# A nanobody against PhnG, mutant by mutant

The surface this nanobody covers combines a small hydrophobic patch with a run of acidic side chains, set mostly on loops and the helices beside them. It belongs to PhnG, a phosphonate C-P lyase system protein from Staphylococcaceae.

Target sequence: MNKKRWTSLFIKYGKEEATDFLDTYRNAVPFQIISEPTEGLTMIKVREHAENSLFYIGEMLVTETKIRQEQTIGLGVVKGSNRNLSMAVAFIDLCFSLDLLTDELEQILESLEVKEAAYIEARTQEILKTKVDFDMMAE

Starting nanobody: QVQLQESGGGLVEAGGSLRLSCLGSGLFFLLREYGWFRQAPGKEREFVASIRRSGGSTNYADSVKGRFTISRDNAKNTVYLQMSSLKPEDTAVYYCAGYRRRSGYVWGQGTQVTVSS

Predicted starting complex, target first:
Amino acid sequence: MNKKRWTSLFIKYGKEEATDFLDTYRNAVPFQIISEPTEGLTMIKVREHAENSLFYIGEMLVTETKIRQEQTIGLGVVKGSNRNLSMAVAFIDLCFSLDLLTDELEQILESLEVKEAAYIEARTQEILKTKVDFDMMAE
Amino acid sequence: QVQLQESGGGLVEAGGSLRLSCLGSGLFFLLREYGWFRQAPGKEREFVASIRRSGGSTNYADSVKGRFTISRDNAKNTVYLQMSSLKPEDTAVYYCAGYRRRSGYVWGQGTQVTVSS
Repeated sequence: MNKKRWTSLFIKYGKEEATDFLDTYRNAVPFQIISEPTEGLTMIKVREHAENSLFYIGEMLVTETKIRQEQTIGLGVVKGSNRNLSMAVAFIDLCFSLDLLTDELEQILESLEVKEAAYIEARTQEILKTKVDFDMMAE
Repeated sequence: QVQLQESGGGLVEAGGSLRLSCLGSGLFFLLREYGWFRQAPGKEREFVASIRRSGGSTNYADSVKGRFTISRDNAKNTVYLQMSSLKPEDTAVYYCAGYRRRSGYVWGQGTQVTVSS
């Protein structure tokens, strides 16, 4: 599972699981904080088809954290103002980069994939229900 | 730094038993899997046994099944290889290893096991 995928799962479905993981294991994996959790704006980019160039179409508030264990960096960038989640994602990134606690992390991520599937199913049922009601009204 | 230190090697008669220990330090106890490998003179290093950190699942080379047992003591941060019914062909340097998916195995310094006939 690549970094974009597991980061999305934690941010969307696993905020508590991410922060609980940090609290559970932070004393077992010593690290230095290089950049404290800090809010900032990042540009939203879109690739233009005709010339294959990038545009900025807006800005998004993020919280960014950078930590290090010896020569290995963990980086946590999360949408919004959430310092604890940013730190937790940085720590998880560090653990993956060091190949530490990967079975524990994979078990959590599998549970988050189940949450994602349940969310998608529930949303699909709501969309289908709304469409049926609308069609009945229009007819 | 993360280090592995093997101990318990020595000279033993055929049919005898020996227990190897691997003490890990630093972050090695957070790796997903530990193993034992061995290397006889003039041969390539070969897999002997492995144990998962989580759940304790084990795997063995066919040549040692039923004779060797790998185990782990989380409180002592130690991985063991209990060897029994030893044969002269078990003579080798035994290495403890921690598995890292990205960088491959991390090795200890090895401990000599010599089985006399």

Numbering is sequential along each chain, with no antibody scheme. All structures and binding changes here are computed, and none has been checked by experiment. Each mutant is built on and compared with the reference, the best design so far.

## L31Y

Q: How does L31Y, in CDR1, rate as a change to predicted binding?

A: Very beneficial, and it becomes the reference. Tyrosine rests on target L100, as leucine did, and its ring may cover that side chain better. Binder S103 gains a backbone hydrogen bond to target D99, while binder L30 loses its backbone bond with target L101 and binder R32 its salt bridge to target E106. These exchanges alone don't explain so large a gain.

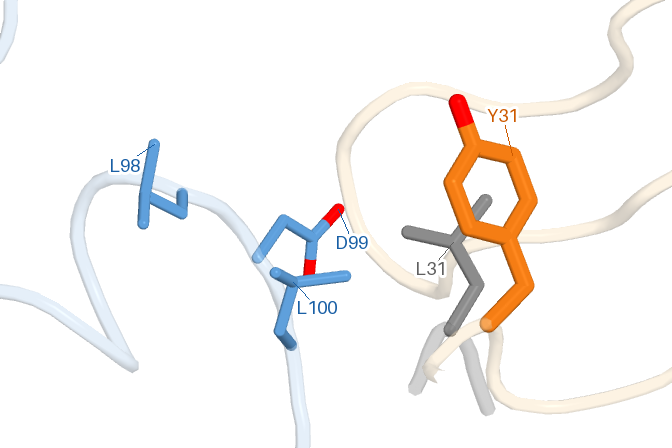
L31Y beside target L98, D99 and L100, with the old side chain gray, the new one orange and the target's residues blue. Throughout, dashed lines are the polar contacts of just the one model drawn; the description keeps to bonds found in a majority of the models.

## R100K/R101K

Q: True or false: R100K/R101K, in CDR3, costs the binder some predicted binding.

A: False; it gains, and both replacements are kept. Binder K100 still hydrogen-bonds to the backbone of target L98 and lies against D99. Binder K101 keeps the salt bridge to target E106 and adds a backbone bond to D99, though binder S54 stops packing on target D103. Lysine may supply the same charge with an easier fit, but neither replacement is tested alone.

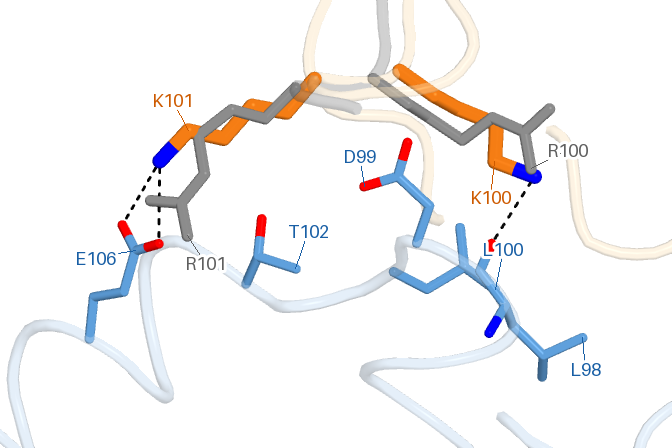
R100K/R101K with target L98, D99, L100, T102 and E106.

## S54P

Q: How is computed binding affected by S54P, in CDR2?

A: Very negatively, so serine stays. It only grazes target E104, whereas proline packs against target D103. Elsewhere, binder R102 loses its hydrogen bond to the backbone of target F96. Proline's rigid backbone may distort CDR2 by more than the new contact repays.

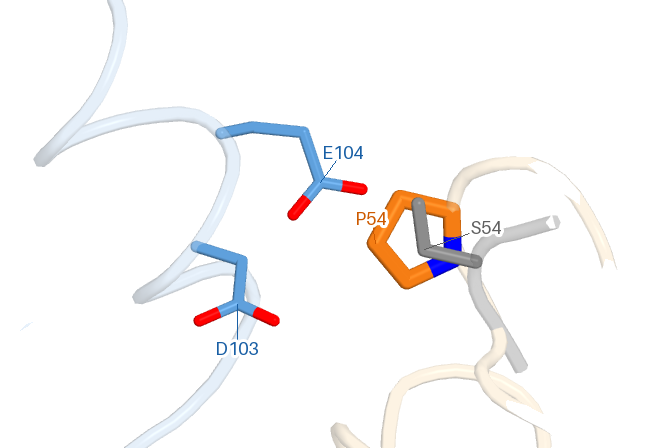
S54P with target D103 and E104.

## K100W

Q: Does K100W leave the binder better or worse than the reference at predicted binding?

A: Far worse, and it is dropped. The lysine bonds to the backbone of target L98 and lies along D99, but with tryptophan no reliable complex emerges. A bulky, neutral ring is probably a poor substitute for a flexible, positive chain at this acidic spot.

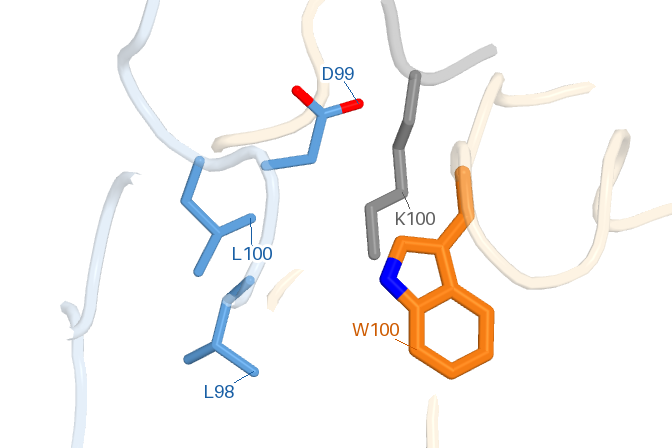
K100W with target L98, D99 and L100.

## L30R/R53Y

Q: In the model, does L30R/R53Y tighten or loosen the complex?

A: It loosens it greatly, and neither replacement is kept. In the reference, binder L30 (CDR1) sits against target A28 and L100, and binder R53 (CDR2) pairs with target E104. The mutant cannot be placed with confidence. It brings charge to a hydrophobic contact and removes it from a salt bridge, and either could be responsible.

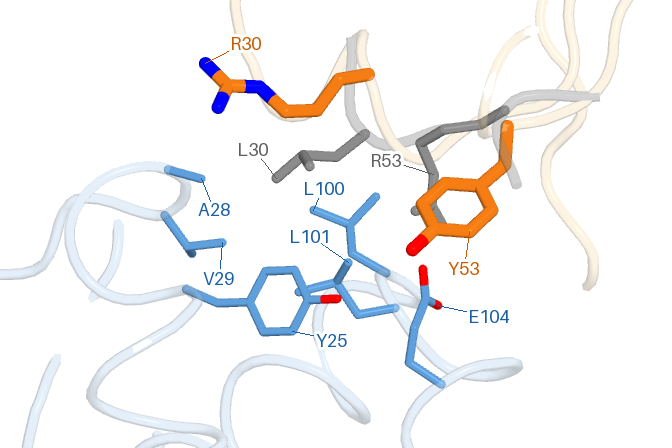
L30R/R53Y laid onto the reference's pose, with target Y25, A28, V29, L100, L101 and E104.

## L30S

Q: Is predicted binding impaired by L30S?

A: Yes, severely, so leucine stays. The modelled binding position becomes uncertain with this one replacement. Serine is small and polar, and presumably cannot fill the space that leucine occupies against target A28 and L100.

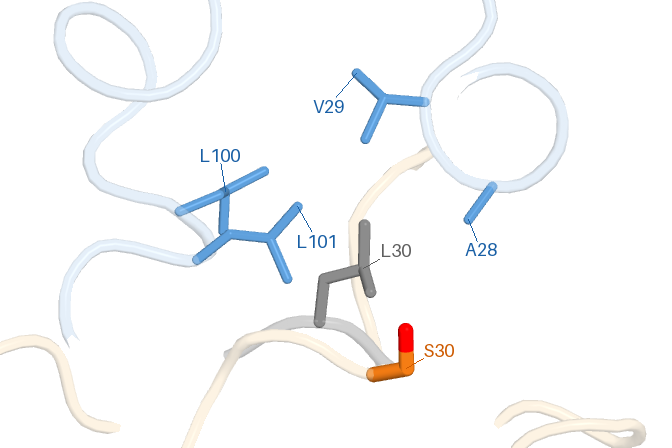
L30S laid onto the reference's pose, with target A28, V29, L100 and L101.

## L30Y/Y31W

Q: How does L30Y/Y31W rate for expected binding?

A: Very harmful, and the reference stands. Binder Y30 keeps leucine's contacts with target A28 and L100, and adds packing and a backbone bond with L101. Binder K101 also packs on target E106. However, W31 scarcely reaches target L100, where tyrosine sat, and binder F29 leaves target A28. Two larger side chains may overcrowd CDR1.

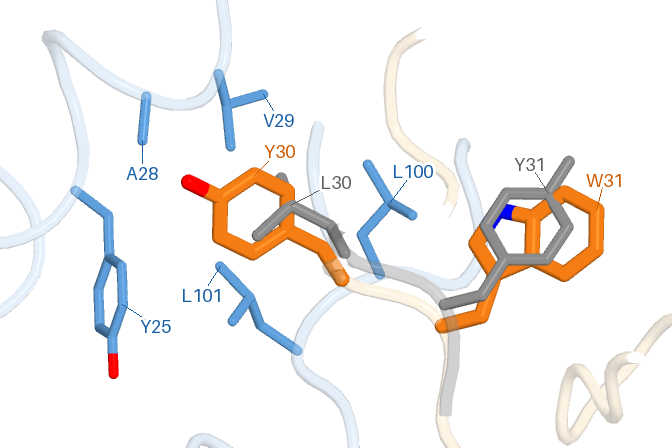
L30Y/Y31W with target Y25, A28, V29, L100 and L101.

## R32P

Q: True or false: R32P, in CDR1, is predicted to cost binding.

A: True, a great deal, so it is discarded. Arginine packs against target D103 and forms a salt bridge with it, while proline merely brushes D99, T102 and D103. New packing of binder K101 on target E106 does not compensate. The lost charge pair is a likely cause, perhaps along with a stiffened loop.

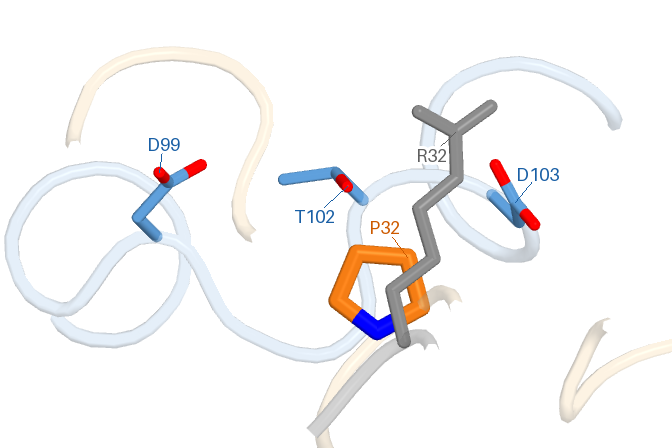
R32P with target D99, T102 and D103.

## R53T/K101T

Q: What does R53T/K101T do to modelled binding?

A: It weakens it sharply, and the pair is set aside. In the reference, binder R53 pairs with target E104, and binder K101 pairs with target E106 and makes a backbone bond to D99. The mutant has no dependable pose. Short, neutral threonines can form neither salt bridge, though the two losses cannot be weighed separately.

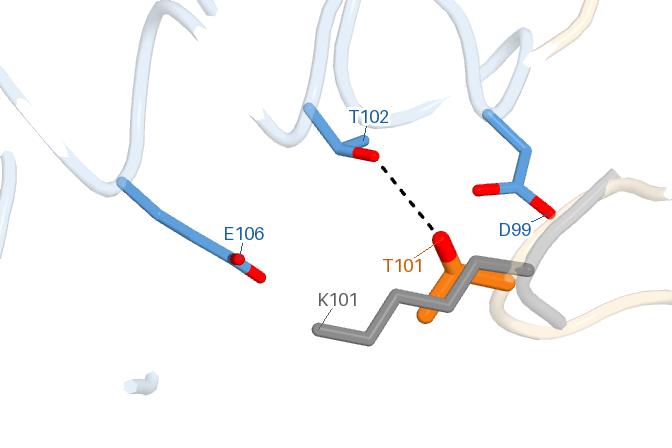
The K101T replacement with target D99, T102 and E106.

## L30F/R102P

Q: Is L30F/R102P expected to bind better or worse than the reference?

A: Much worse, so it goes no further. The binder shifts: F30 gives up target L100 and touches Y25, A28, V29 and L101. In CDR3, P102 only skims target T72, losing arginine's bonds to D99 and the F96 backbone. Binder R32 swaps its salt bridge from target D103 to D99, and binder K100 releases target L98. Either replacement could drive this rearrangement.

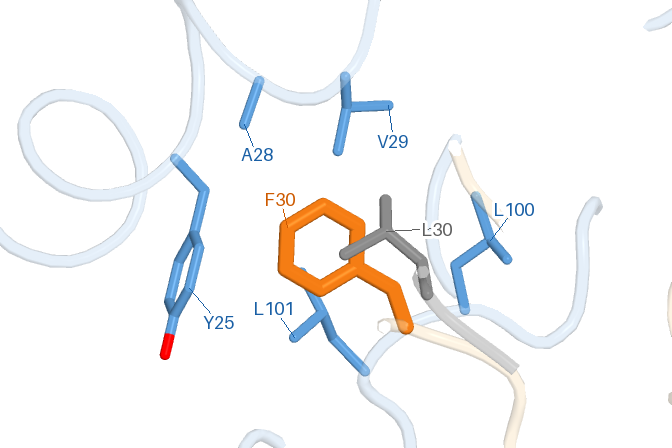
The L30F replacement with target Y25, A28, V29, L100 and L101.

## R32K/R102N

Q: Does R32K/R102N tighten or loosen the modelled complex?

A: It tightens it, and this becomes the reference. Binder K32 preserves the packing and salt bridge with target D103. N102 gives up arginine's salt bridge to target D99 and its bond to the F96 backbone, but holds D99 through packing and both backbone and side-chain hydrogen bonds. Binder R53, S54 and K101 gain packing on target L101, D103 and E106, respectively. The smaller pair may let the loops settle closer, though the credit cannot be divided.

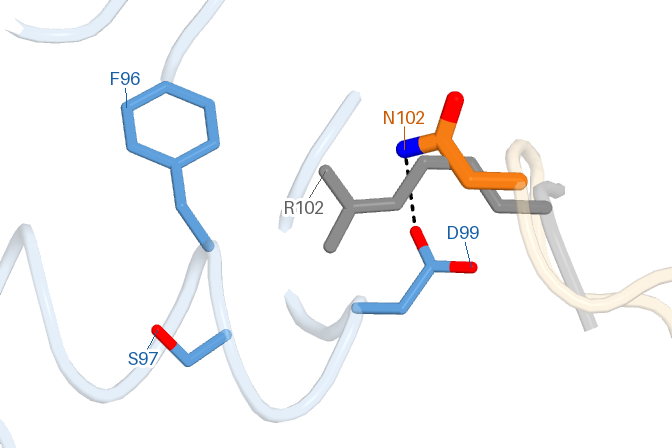
The R102N replacement with target F96, S97 and D99.

## K32H/N102R

Q: Does K32H/N102R impair computed binding?

A: Yes, so K32 and N102 remain. Histidine still lies against target D103, but trades the salt bridge for hydrogen bonds to T102 and the D103 backbone. Binder R52 loses its salt bridge to D103 too. Binder R102 regains the target's F96 backbone but lacks asparagine's side-chain bond to D99. Despite small gains at binder L30 and K101, leaving target D103 without a charged partner may be costly.

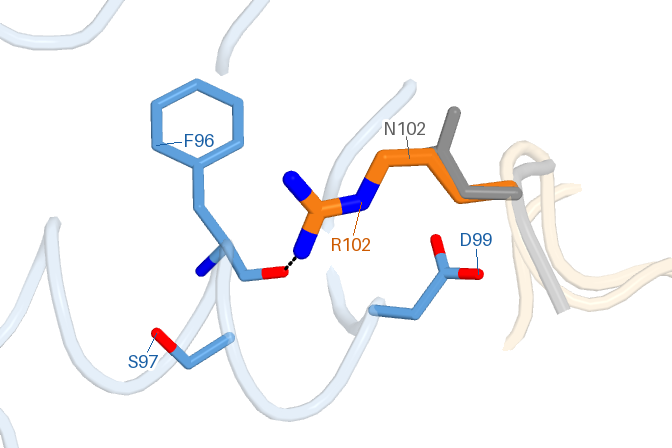
The N102R replacement with target F96, S97 and D99.

## L30K/S103K

Q: How would you rate L30K/S103K for predicted binding?

A: Very harmful, and it is not kept. The model finds no convincing placement. Lysine replaces both the leucine against target A28 and L100 and the CDR3 serine that hydrogen-bonds to target D99. Extra positive charge seems no help when it displaces such close-fitting residues.

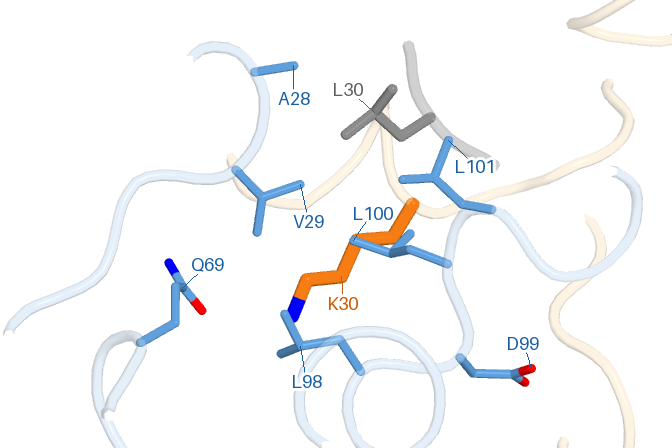
The L30K replacement laid onto the reference's pose, with target A28, V29, Q69, L98, D99, L100 and L101.

## R53F/K101R

Q: True or false: R53F/K101R loses predicted binding.

A: True, and heavily, so the reference holds. Binder R53 packs on target L101 and pairs with E104, while binder K101 lies against and pairs with target E106. The mutant's pose is unresolved. Since earlier designs accommodate arginine at 101, suspicion falls more on phenylalanine's missing charge, but this pair cannot prove it.

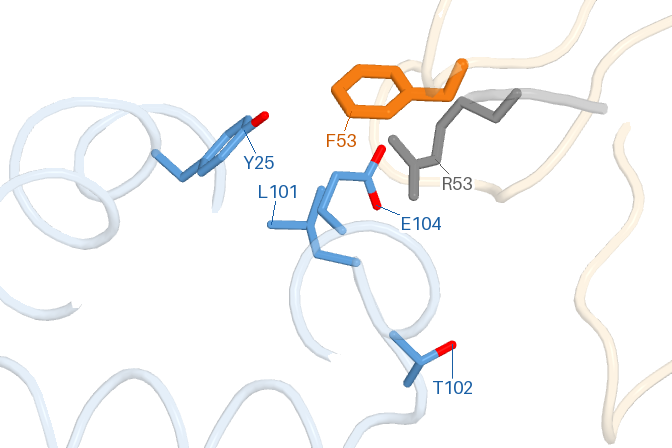
The R53F replacement with target Y25, L101, T102 and E104.

## L27P

Q: How is expected binding affected by L27P, in CDR1?

A: Very badly, so leucine stays. It rests on target L100, and with proline no trustworthy complex is found. Proline may both shorten that hydrophobic reach and bend the loop.

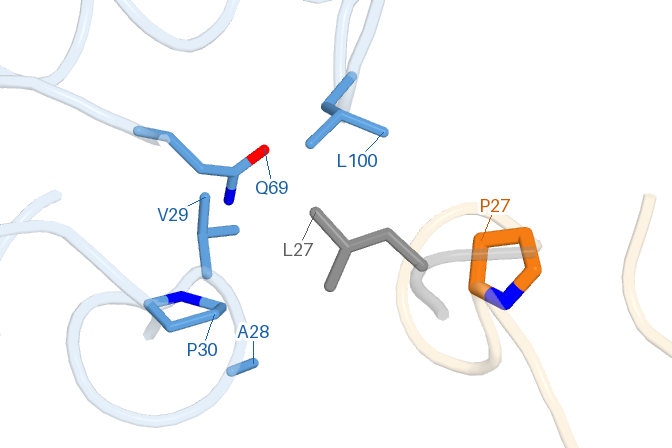
L27P with target A28, V29, P30, Q69 and L100.

## L27Y/S103V

Q: Does L27Y/S103V leave modelled binding better or worse?

A: Far worse, and both are dropped. The binder's position is again uncertain. Tyrosine may be too large for leucine's place on target L100, and valine lacks the hydroxyl that binder S103 offers target D99.

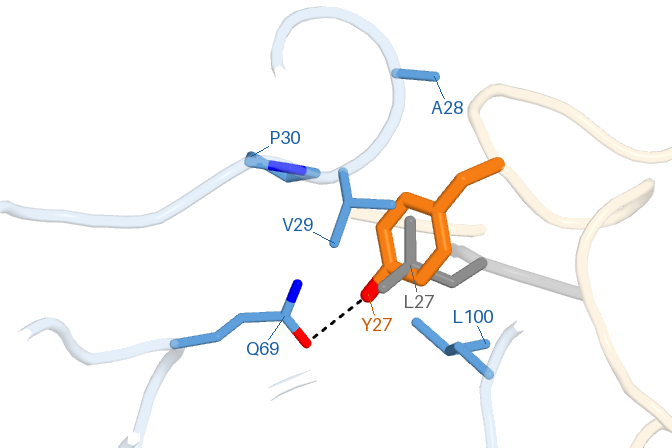
The L27Y replacement with target A28, V29, P30, Q69 and L100.

## L27V/N102S

Q: In the model, does L27V/N102S tighten or loosen the complex?

A: It loosens it greatly, and the reference is unchanged. No clear pose emerges. Both side chains shrink, so valine may fall short of target L100, and serine may not match asparagine's hold on target D99.

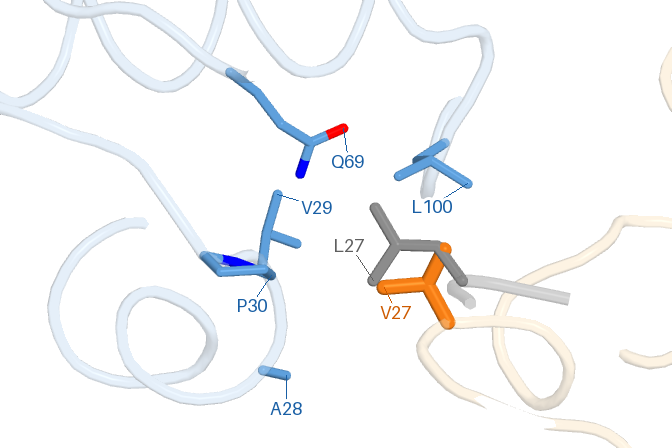
The L27V replacement with target A28, V29, P30, Q69 and L100.

## What this target wants

The best design is L31Y/R32K/R100K/R101K/R102N, predicted to bind far better than the start and with a confidently modelled interface.

Final sequence: QVQLQESGGGLVEAGGSLRLSCLGSGLFFLYKEYGWFRQAPGKEREFVASIRRSGGSTNYADSVKGRFTISRDNAKNTVYLQMSSLKPEDTAVYYCAGYKKNSGYVWGQGTQVTVSS

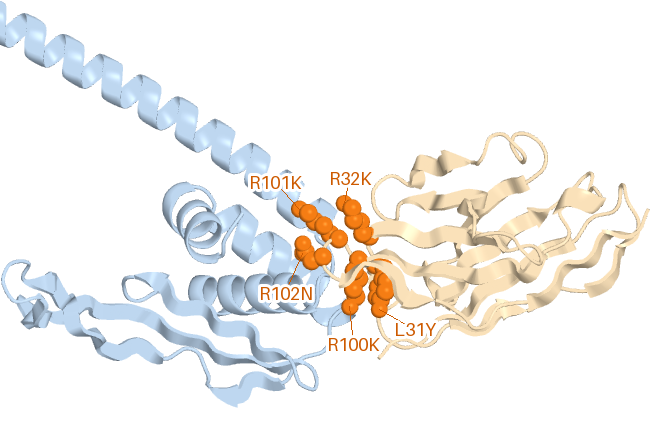
The final complex, with the target pale blue, the binder pale orange and side chains that differ from the start as orange spheres.

The predictions favor a hydrophobic CDR1 over target A28 and L100: leucines at binder 27 and 30, F29, and tyrosine at 31. Beside it, they favor positive side chains matched to individual acids, with binder K32 and R52 on target D103, R53 on E104, and K101 on E106. At target D99 they favor binder K100 alongside, bonded to the target's L98 backbone, and small hydrogen-bonding residues at binder 102 and 103.

They disfavor proline at binder 27, 32 and 54, serine at 30 and tryptophan at 100. Every mutant that replaces binder L27, L30, R53 or S103, or removes the charge at 32 or 101, also fares worse, although many of those carry a second replacement that may share the blame.